# A nanobody against the putative toxin MJ0605

Our target was the putative toxin MJ0605 from Methanocaldococcus jannaschii.

Target sequence: MKALLNKDIREEIQALIEIAEENLSAAKILFENKLYRDAVARAYYAIFHSAKALLLTKNLNPKKHAGVIKMFGLYFVNEGYIEEIYGRIITKSYNLRWKADYTTDKPTEEEAESIIYEAEMFVDRIKKALKEIL

Starting nanobody, numbered sequentially along the chain: EVQVVESGGGLVQPGGSLRLSCAASGFTFSSSSYTVAWYRQAPGNQHERVAIINPLGTAFYPDSVKGRFTISRDNAKNTGYLQMNSLKSEDTAVYYCARRNSAPLGGPGPLYWGQGTQVTVSS

The two are predicted to dock like this:
Amino acid sequence: MKALLNKDIREEIQALIEIAEENLSAAKILFENKLYRDAVARAYYAIFHSAKALLLTKNLNPKKHAGVIKMFGLYFVNEGYIEEIYGRIITKSYNLRWKADYTTDKPTEEEAESIIYEAEMFVDRIKKALKEIL
Amino acid sequence: EVQVVESGGGLVQPGGSLRLSCAASGFTFSSSSYTVAWYRQAPGNQHERVAIINPLGTAFYPDSVKGRFTISRDNAKNTGYLQMNSLKSEDTAVYYCARRNSAPLGGPGPLYWGQGTQVTVSS
């Protein structure tokens, strides 16, 4: 039996999308000011929160960042609901943010610009999927 | 108590290969939080990171070893590995494994280091 999406879950999904859009706007501002480490982090959080929103449609709420990425791949990309490029985008964004946080390596301007563009694509794709599900 | 132990060092000729192992114990952290890194230190030099692998299994290498070294991990055995191929005399160093979890508030947590294993590349 399909899980029913109650009003509280729908409201949480919408809140996560709003947070994702706020992070995407912040990423662009930070990029314009040459703050590439911070821009990459915000692009990642835009992708991350939108992926969490989509996972909630299947009652999936992983507690860790890597869990969100793995479940998005497993339950949406591998099952054919979401195109393979978006699995690559979320993995790329995680790796760029992780490297910036856990090493002294800094993202380049090109890496930051690319991931912000891909984050826009990702969030738009999730919003389209949510319209079809909800 | 967290313990990190390296093994697999030794003497090898240029062009040869070695595989280092990094066993950890005393951890209760989940595999998605673990990182494994390999550093080396030659006499008179600073530590150099030669490989790091993140919780997703993505590896990063400096140019000095890229294409020759491969880091991996086996989460079930709580063990990391460094495969070193096409070894050169400048790879001679003590190799250290470092393990890290996330801090409670996010970001990088403390590093747990081993005692090191000697790798000598000599003709």

Every structure and binding outcome here came from prediction, and none was measured.

## CDR2 and the helical face

In the first step, L56K appeared to impair predicted binding to the target. The binder's L56, in CDR2, had rested against target A66, I69 and Y94, and with lysine there, no reliable pose emerged. That largely nonpolar patch was probably a poor home for a charge.

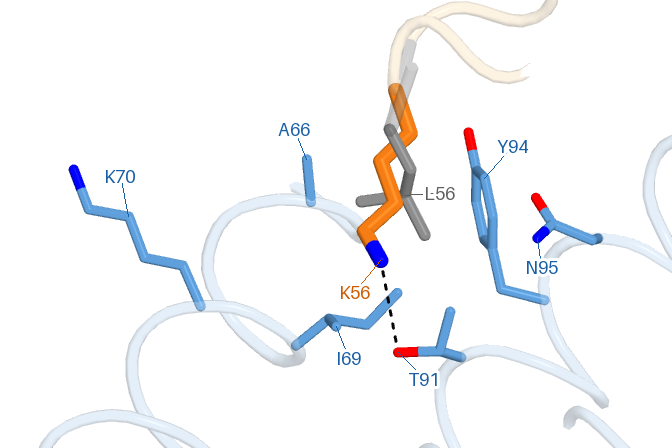
L56K is shown near target A66, I69 and Y94, with the old side chain gray, the new one orange and target residues blue. Each close-up shows one of several predicted models, with close polar atoms joined by dashes; the text goes by what most predictions agree on, which may be fewer bonds.

Put simply, the next edit, N54L, made the binder stick less tightly in the prediction. N54 had hydrogen-bonded to target N95 while lying against target W98. Leucine is similar in size but cannot form that bond, which may be why the variant could not be placed with confidence.

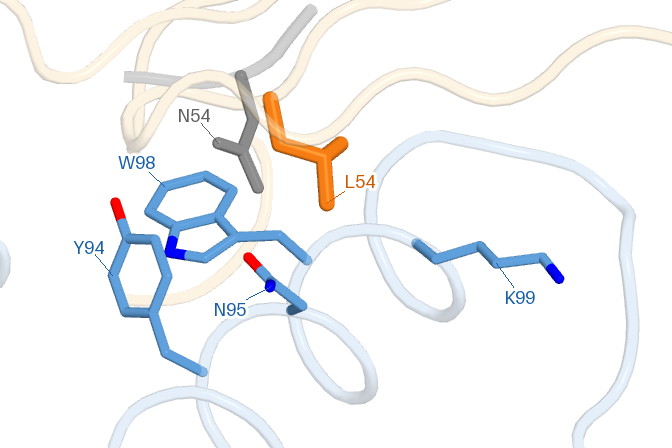
N54L is shown with target Y94, N95, W98 and K99.

With P55E in place, the modelled binder appeared to underperform the parent sequence, still our starting design. P55 had leaned on target W98, whereas the variant's position was uncertain. Proline offers a compact nonpolar ring and a restrained backbone, and losing either could have mattered.

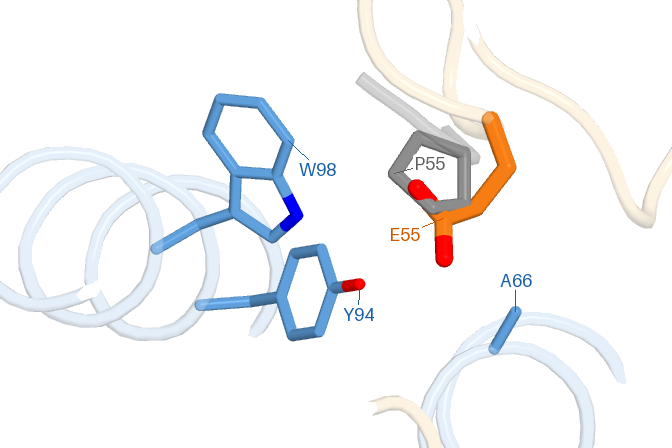
P55E is shown beside target A66, Y94 and W98.

## CDR1, CDR3 and the surface around target K64 and Y102

We next examined binding for T35S/A103G/L105G/G107R, and the result was a predicted gain over the parent sequence. In CDR1, residue 35 still touched target W98. In CDR3, residues 103 and 105 had no lasting target contact before or after, and residue 107 kept its backbone hydrogen bond to target Y102. What was new was a backbone bond from binder G106 to that same tyrosine. The added glycines may have let the loop settle, but no single edit could be credited. All four were carried forward.

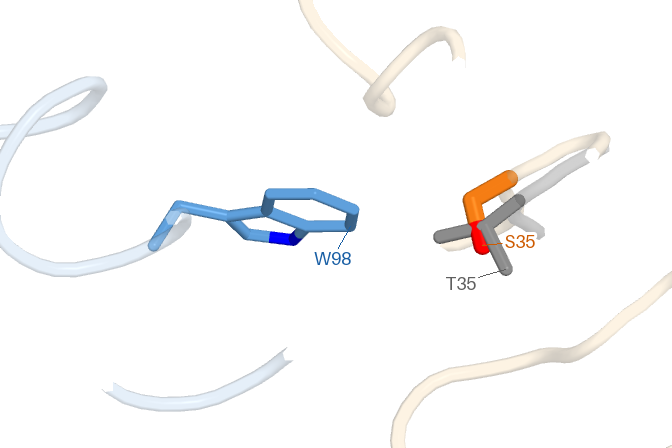
T35S is shown next to target W98.

It was through S31W that the binder was modified next, and its computed affinity held about steady. In CDR1, serine had only grazed target K70, while tryptophan lay against it. Binder S32, I52 and G106 also picked up contacts with target K64, T103 and R97, respectively. Notice that the added contacts brought no clear benefit, and the edit was not kept.

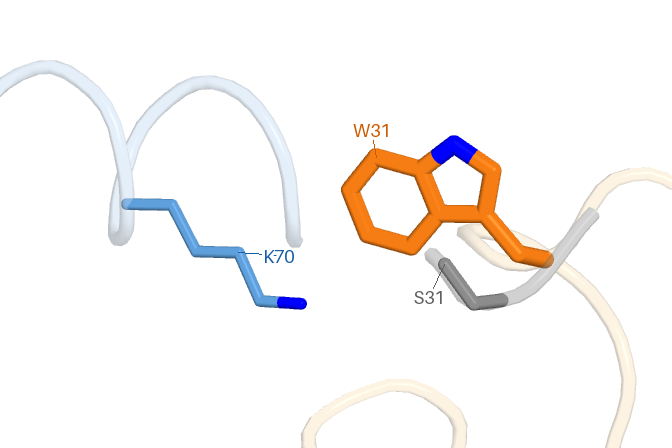
S31W is shown with target K70.

When we introduced S31Y/N54L/L56M/S102I, what we saw was far looser predicted binding. No dependable pose remained to compare with the parent's, where binder N54 and S102 had hydrogen-bonded to target N95 and Y102. Their replacements could not supply those side-chain bonds, and N54L had already hurt alone, but the blame could not be divided among the edits.

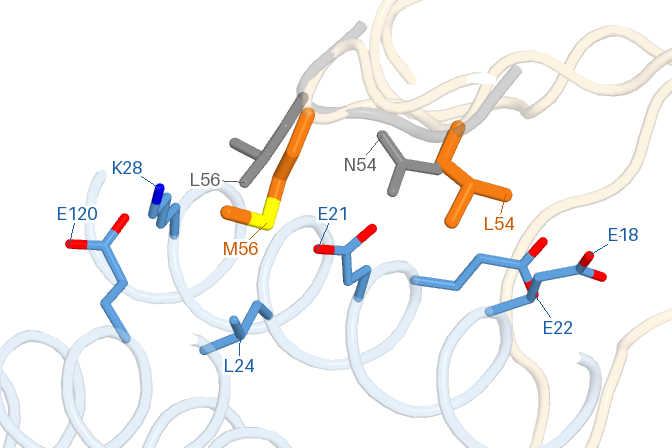
L56M and N54L are shown with the old binder laid onto the new pose, near target E18, E21, E22 and K28.

S102E appeared to improve predicted binding greatly. This CDR3 residue gave up its hydrogen bond to target Y102 and settled against target K64 and H65. The backbones of binder G105 and G106 also gained hydrogen bonds to target Y45 and R97, respectively. A negative side chain near a lysine plausibly helped, as did the better-anchored loop. This variant became the parent sequence.

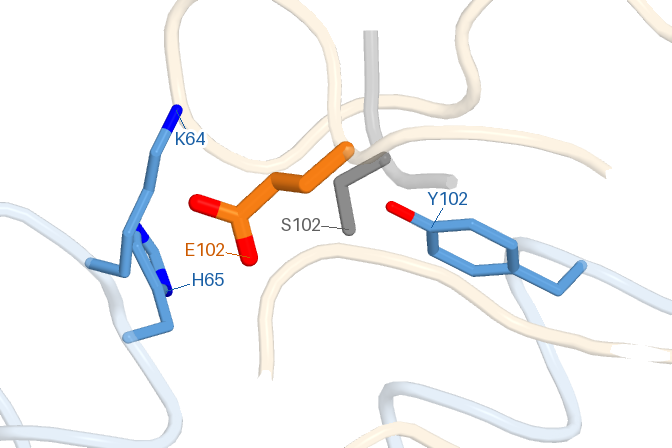
S102E is shown among target K64, H65 and Y102.

Put simply, R107F made the modelled binder stick less tightly. The backbone bond from this CDR3 position to target Y102 survived, and binder S32 gained contact with target K70, so the contacts did not explain the loss. R107 stayed.

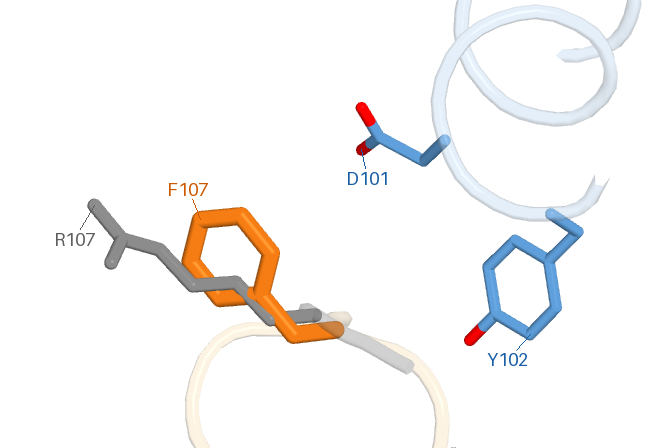
R107F is shown beside target D101 and Y102.

## The loops around target W98 and A66

With L56G/A59T/E102S/P108L in place, the binder appeared to fall far short of the parent sequence in predicted binding. Its placement became unreliable. L56 had covered target A66, I69, K70 and Y94, E102 had met target K64 and H65, and P108 had touched target D101 and Y102, while A59 had no stable partner. Stripping away the leucine side chain and undoing S102E were both plausible causes, though this step did not separate them.

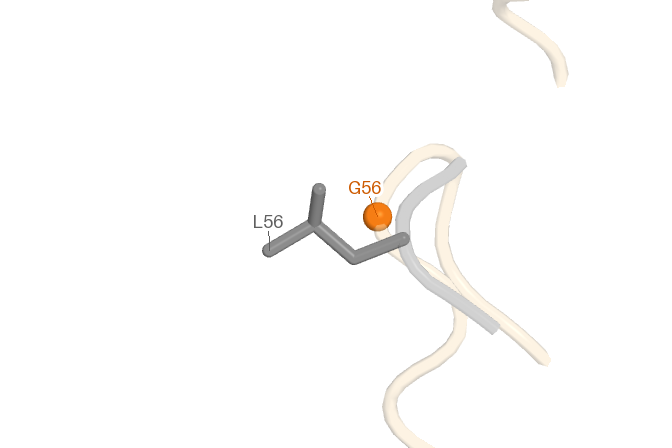
L56G is shown with the old binder laid onto the new pose and no target residue close enough to draw.

Binding was then examined for P55F, and the result was a large predicted loss relative to the parent sequence. Where proline had met target W98, phenylalanine lay against target A66, K70 and Y94. Binder L56 exchanged target A66 for T91, binder S33 left target K64, and the framework residue R49 lost its salt bridge to target D105. The larger ring seemed to displace its neighbours, and new hydrogen bonds elsewhere did not make up for it.

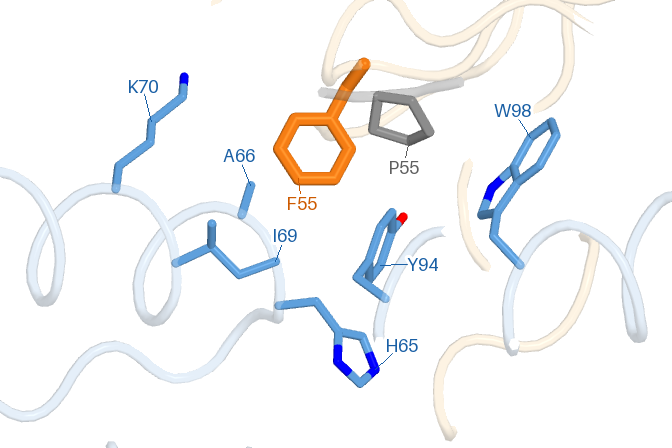
P55F is shown with target A66, K70, Y94 and W98.

It was through F60W that we next modified the binder, and its predicted affinity rose. At this CDR2 position, phenylalanine had been touching target W98 and K99. Tryptophan kept both and reached target N95 as well, a contact also seen in the starting design. The broader ring probably covered this stretch of helix more fully, and it joined the parent sequence.

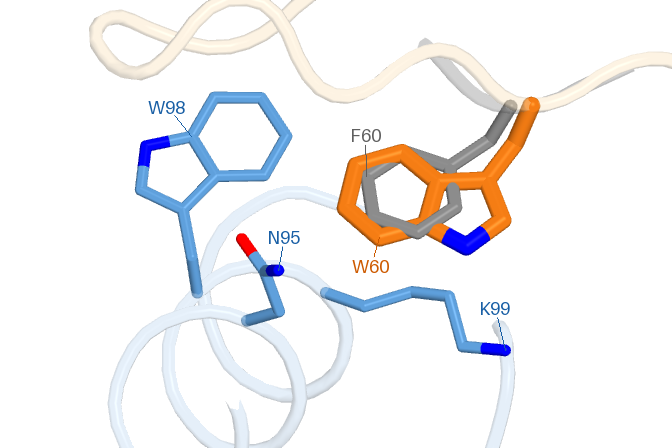
F60W is shown against target N95, W98 and K99.

When we introduced S33F, we saw much looser computed binding. In CDR1, the small serine had touched target K64, and phenylalanine added target A66, G67 and K70. Elsewhere, binder S35 traded its packing against target W98 for a hydrogen bond, and R49 lost target T103 and the D105 salt bridge while bonding to the backbone of target Y102. Making room for the ring apparently disturbed the wider fit.

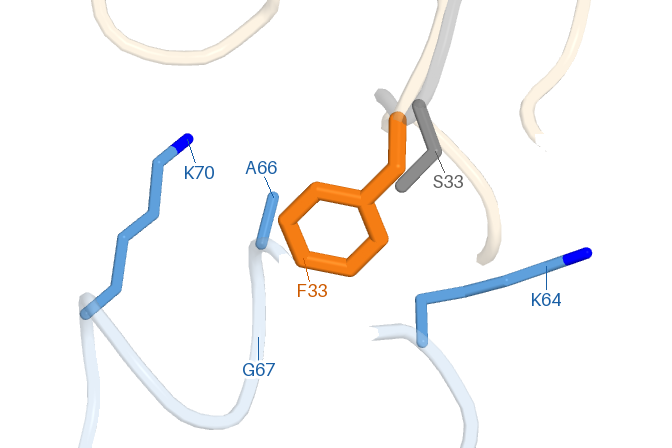
S33F is shown with target K64, A66, G67 and K70.

## CDR2 along target Y94, N95 and W98

I52V appeared to impair binding in the prediction. Valine, just one carbon smaller, still touched target W98. Yet binder R49 lost target T103 and D105, and W60 lost target N95. The fuller isoleucine may have supported the geometry of those contacts, and it was retained.

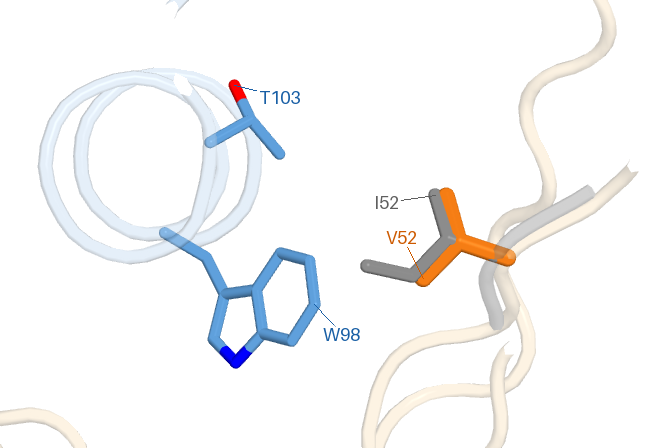
I52V is shown near target W98 and T103.

Put simply, N54Q was predicted to make the binder stick far less tightly. Glutamine kept the hydrogen bond to target N95 and the contact with W98, and added target Y94. Binder R107 even gained a salt bridge to target D101, and binder R73 moved away from the like-charged target K70. However, S33 lost target K64 and L56 lost target K70. The contacts hardly explained so large a drop, but alongside N54L it suggested that both length and polarity mattered here.

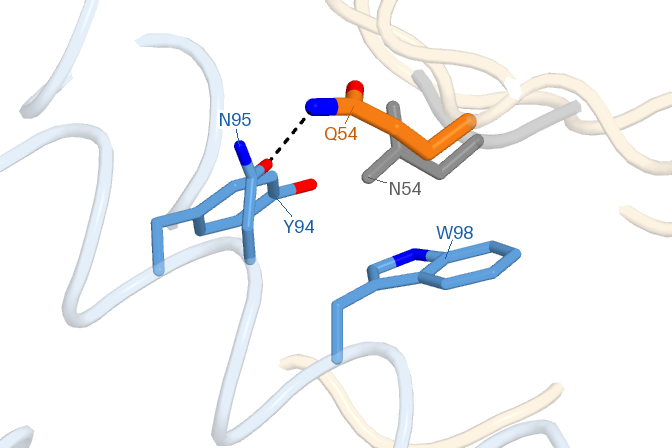
N54Q is shown with target Y94, N95 and W98.

With N54M/P55Y/T58F/E102S in place, the modelled binder appeared to underperform the parent sequence by a wide margin. No trustworthy pose was found. The edits removed the side chains at 54 and 58 that had hydrogen-bonded to target N95, the proline against target W98, and the glutamate beside target K64 and H65. Any of these could have contributed.

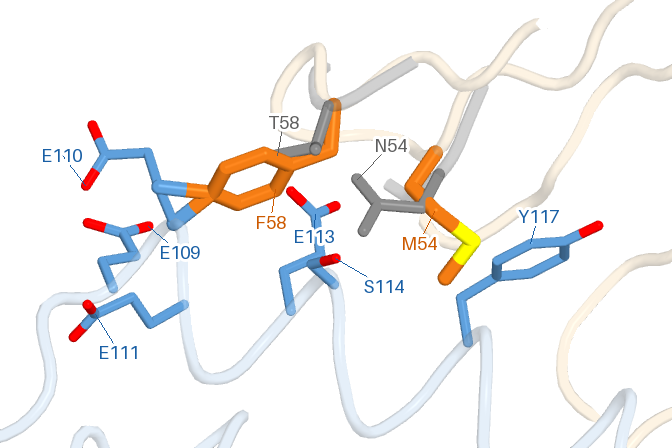
T58F and N54M are shown with the old binder laid onto the new pose, near target E110, E113, S114 and Y117.

We examined binding for P55Q, and the result was a predicted loss relative to the parent sequence. Glutamine replaced proline's packing with hydrogen bonds to target Y94 and W98, and binder G106 gained a backbone bond to target H65. Meanwhile, R49 lost its salt bridge to target D105, and L56 slipped off target K70. Charged, aromatic and neutral polar replacements had all fared worse, suggesting that proline's own shape suited this spot.

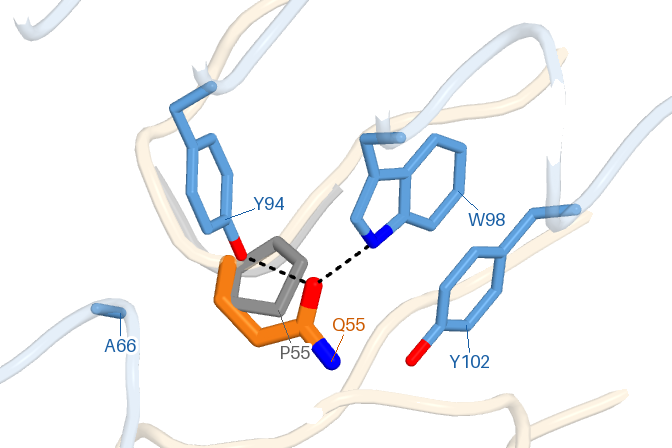
P55Q is shown among target A66, Y94, W98 and Y102.

## The whole interface

The best design carried T35S/F60W/S102E/A103G/L105G/G107R. It had a confidently modelled interface and was predicted to bind far better than the start.

Final sequence: EVQVVESGGGLVQPGGSLRLSCAASGFTFSSSSYSVAWYRQAPGNQHERVAIINPLGTAWYPDSVKGRFTISRDNAKNTGYLQMNSLKSEDTAVYYCARRNEGPGGRPGPLYWGQGTQVTVSS

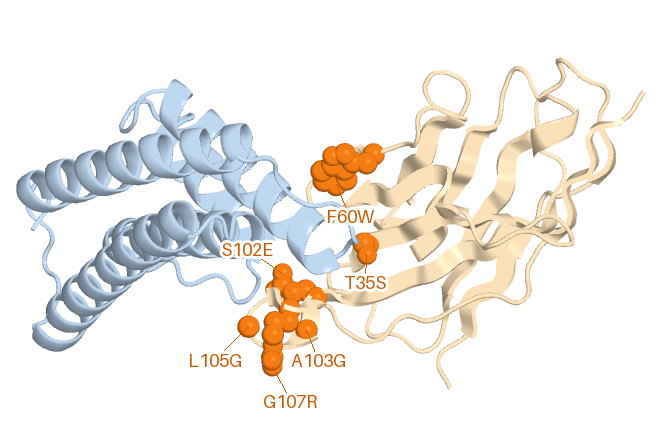
The final complex is shown with the target pale blue, the binder pale orange and the side chains that differ from the start as orange spheres.

So what did this target want from a binder? In CDR2, the predictions favored a close fit around target W98, supplied by isoleucine at 52, proline at 55 and a broad tryptophan at 60. They favored short polar side chains, N54 and T58, bonding to target N95, although T58 was never edited alone. At 56, they favored a nonpolar leucine against target A66, I69 and Y94.

In CDR3, they favored glutamate at 102 beside target K64 and H65, arginine over phenylalanine at 107, and a glycine-rich loop whose backbone bonded to target Y45, R97 and Y102. Binder R100 and P108 also rested against that last tyrosine.

What the predictions disfavored was a lysine at 56, a longer or nonpolar side chain at 54, and bulky rings at 33 or 55. Several weaker variants also lost the salt bridge between framework R49 and target D105, so the designs they favored were those that added contacts while leaving the existing fit intact.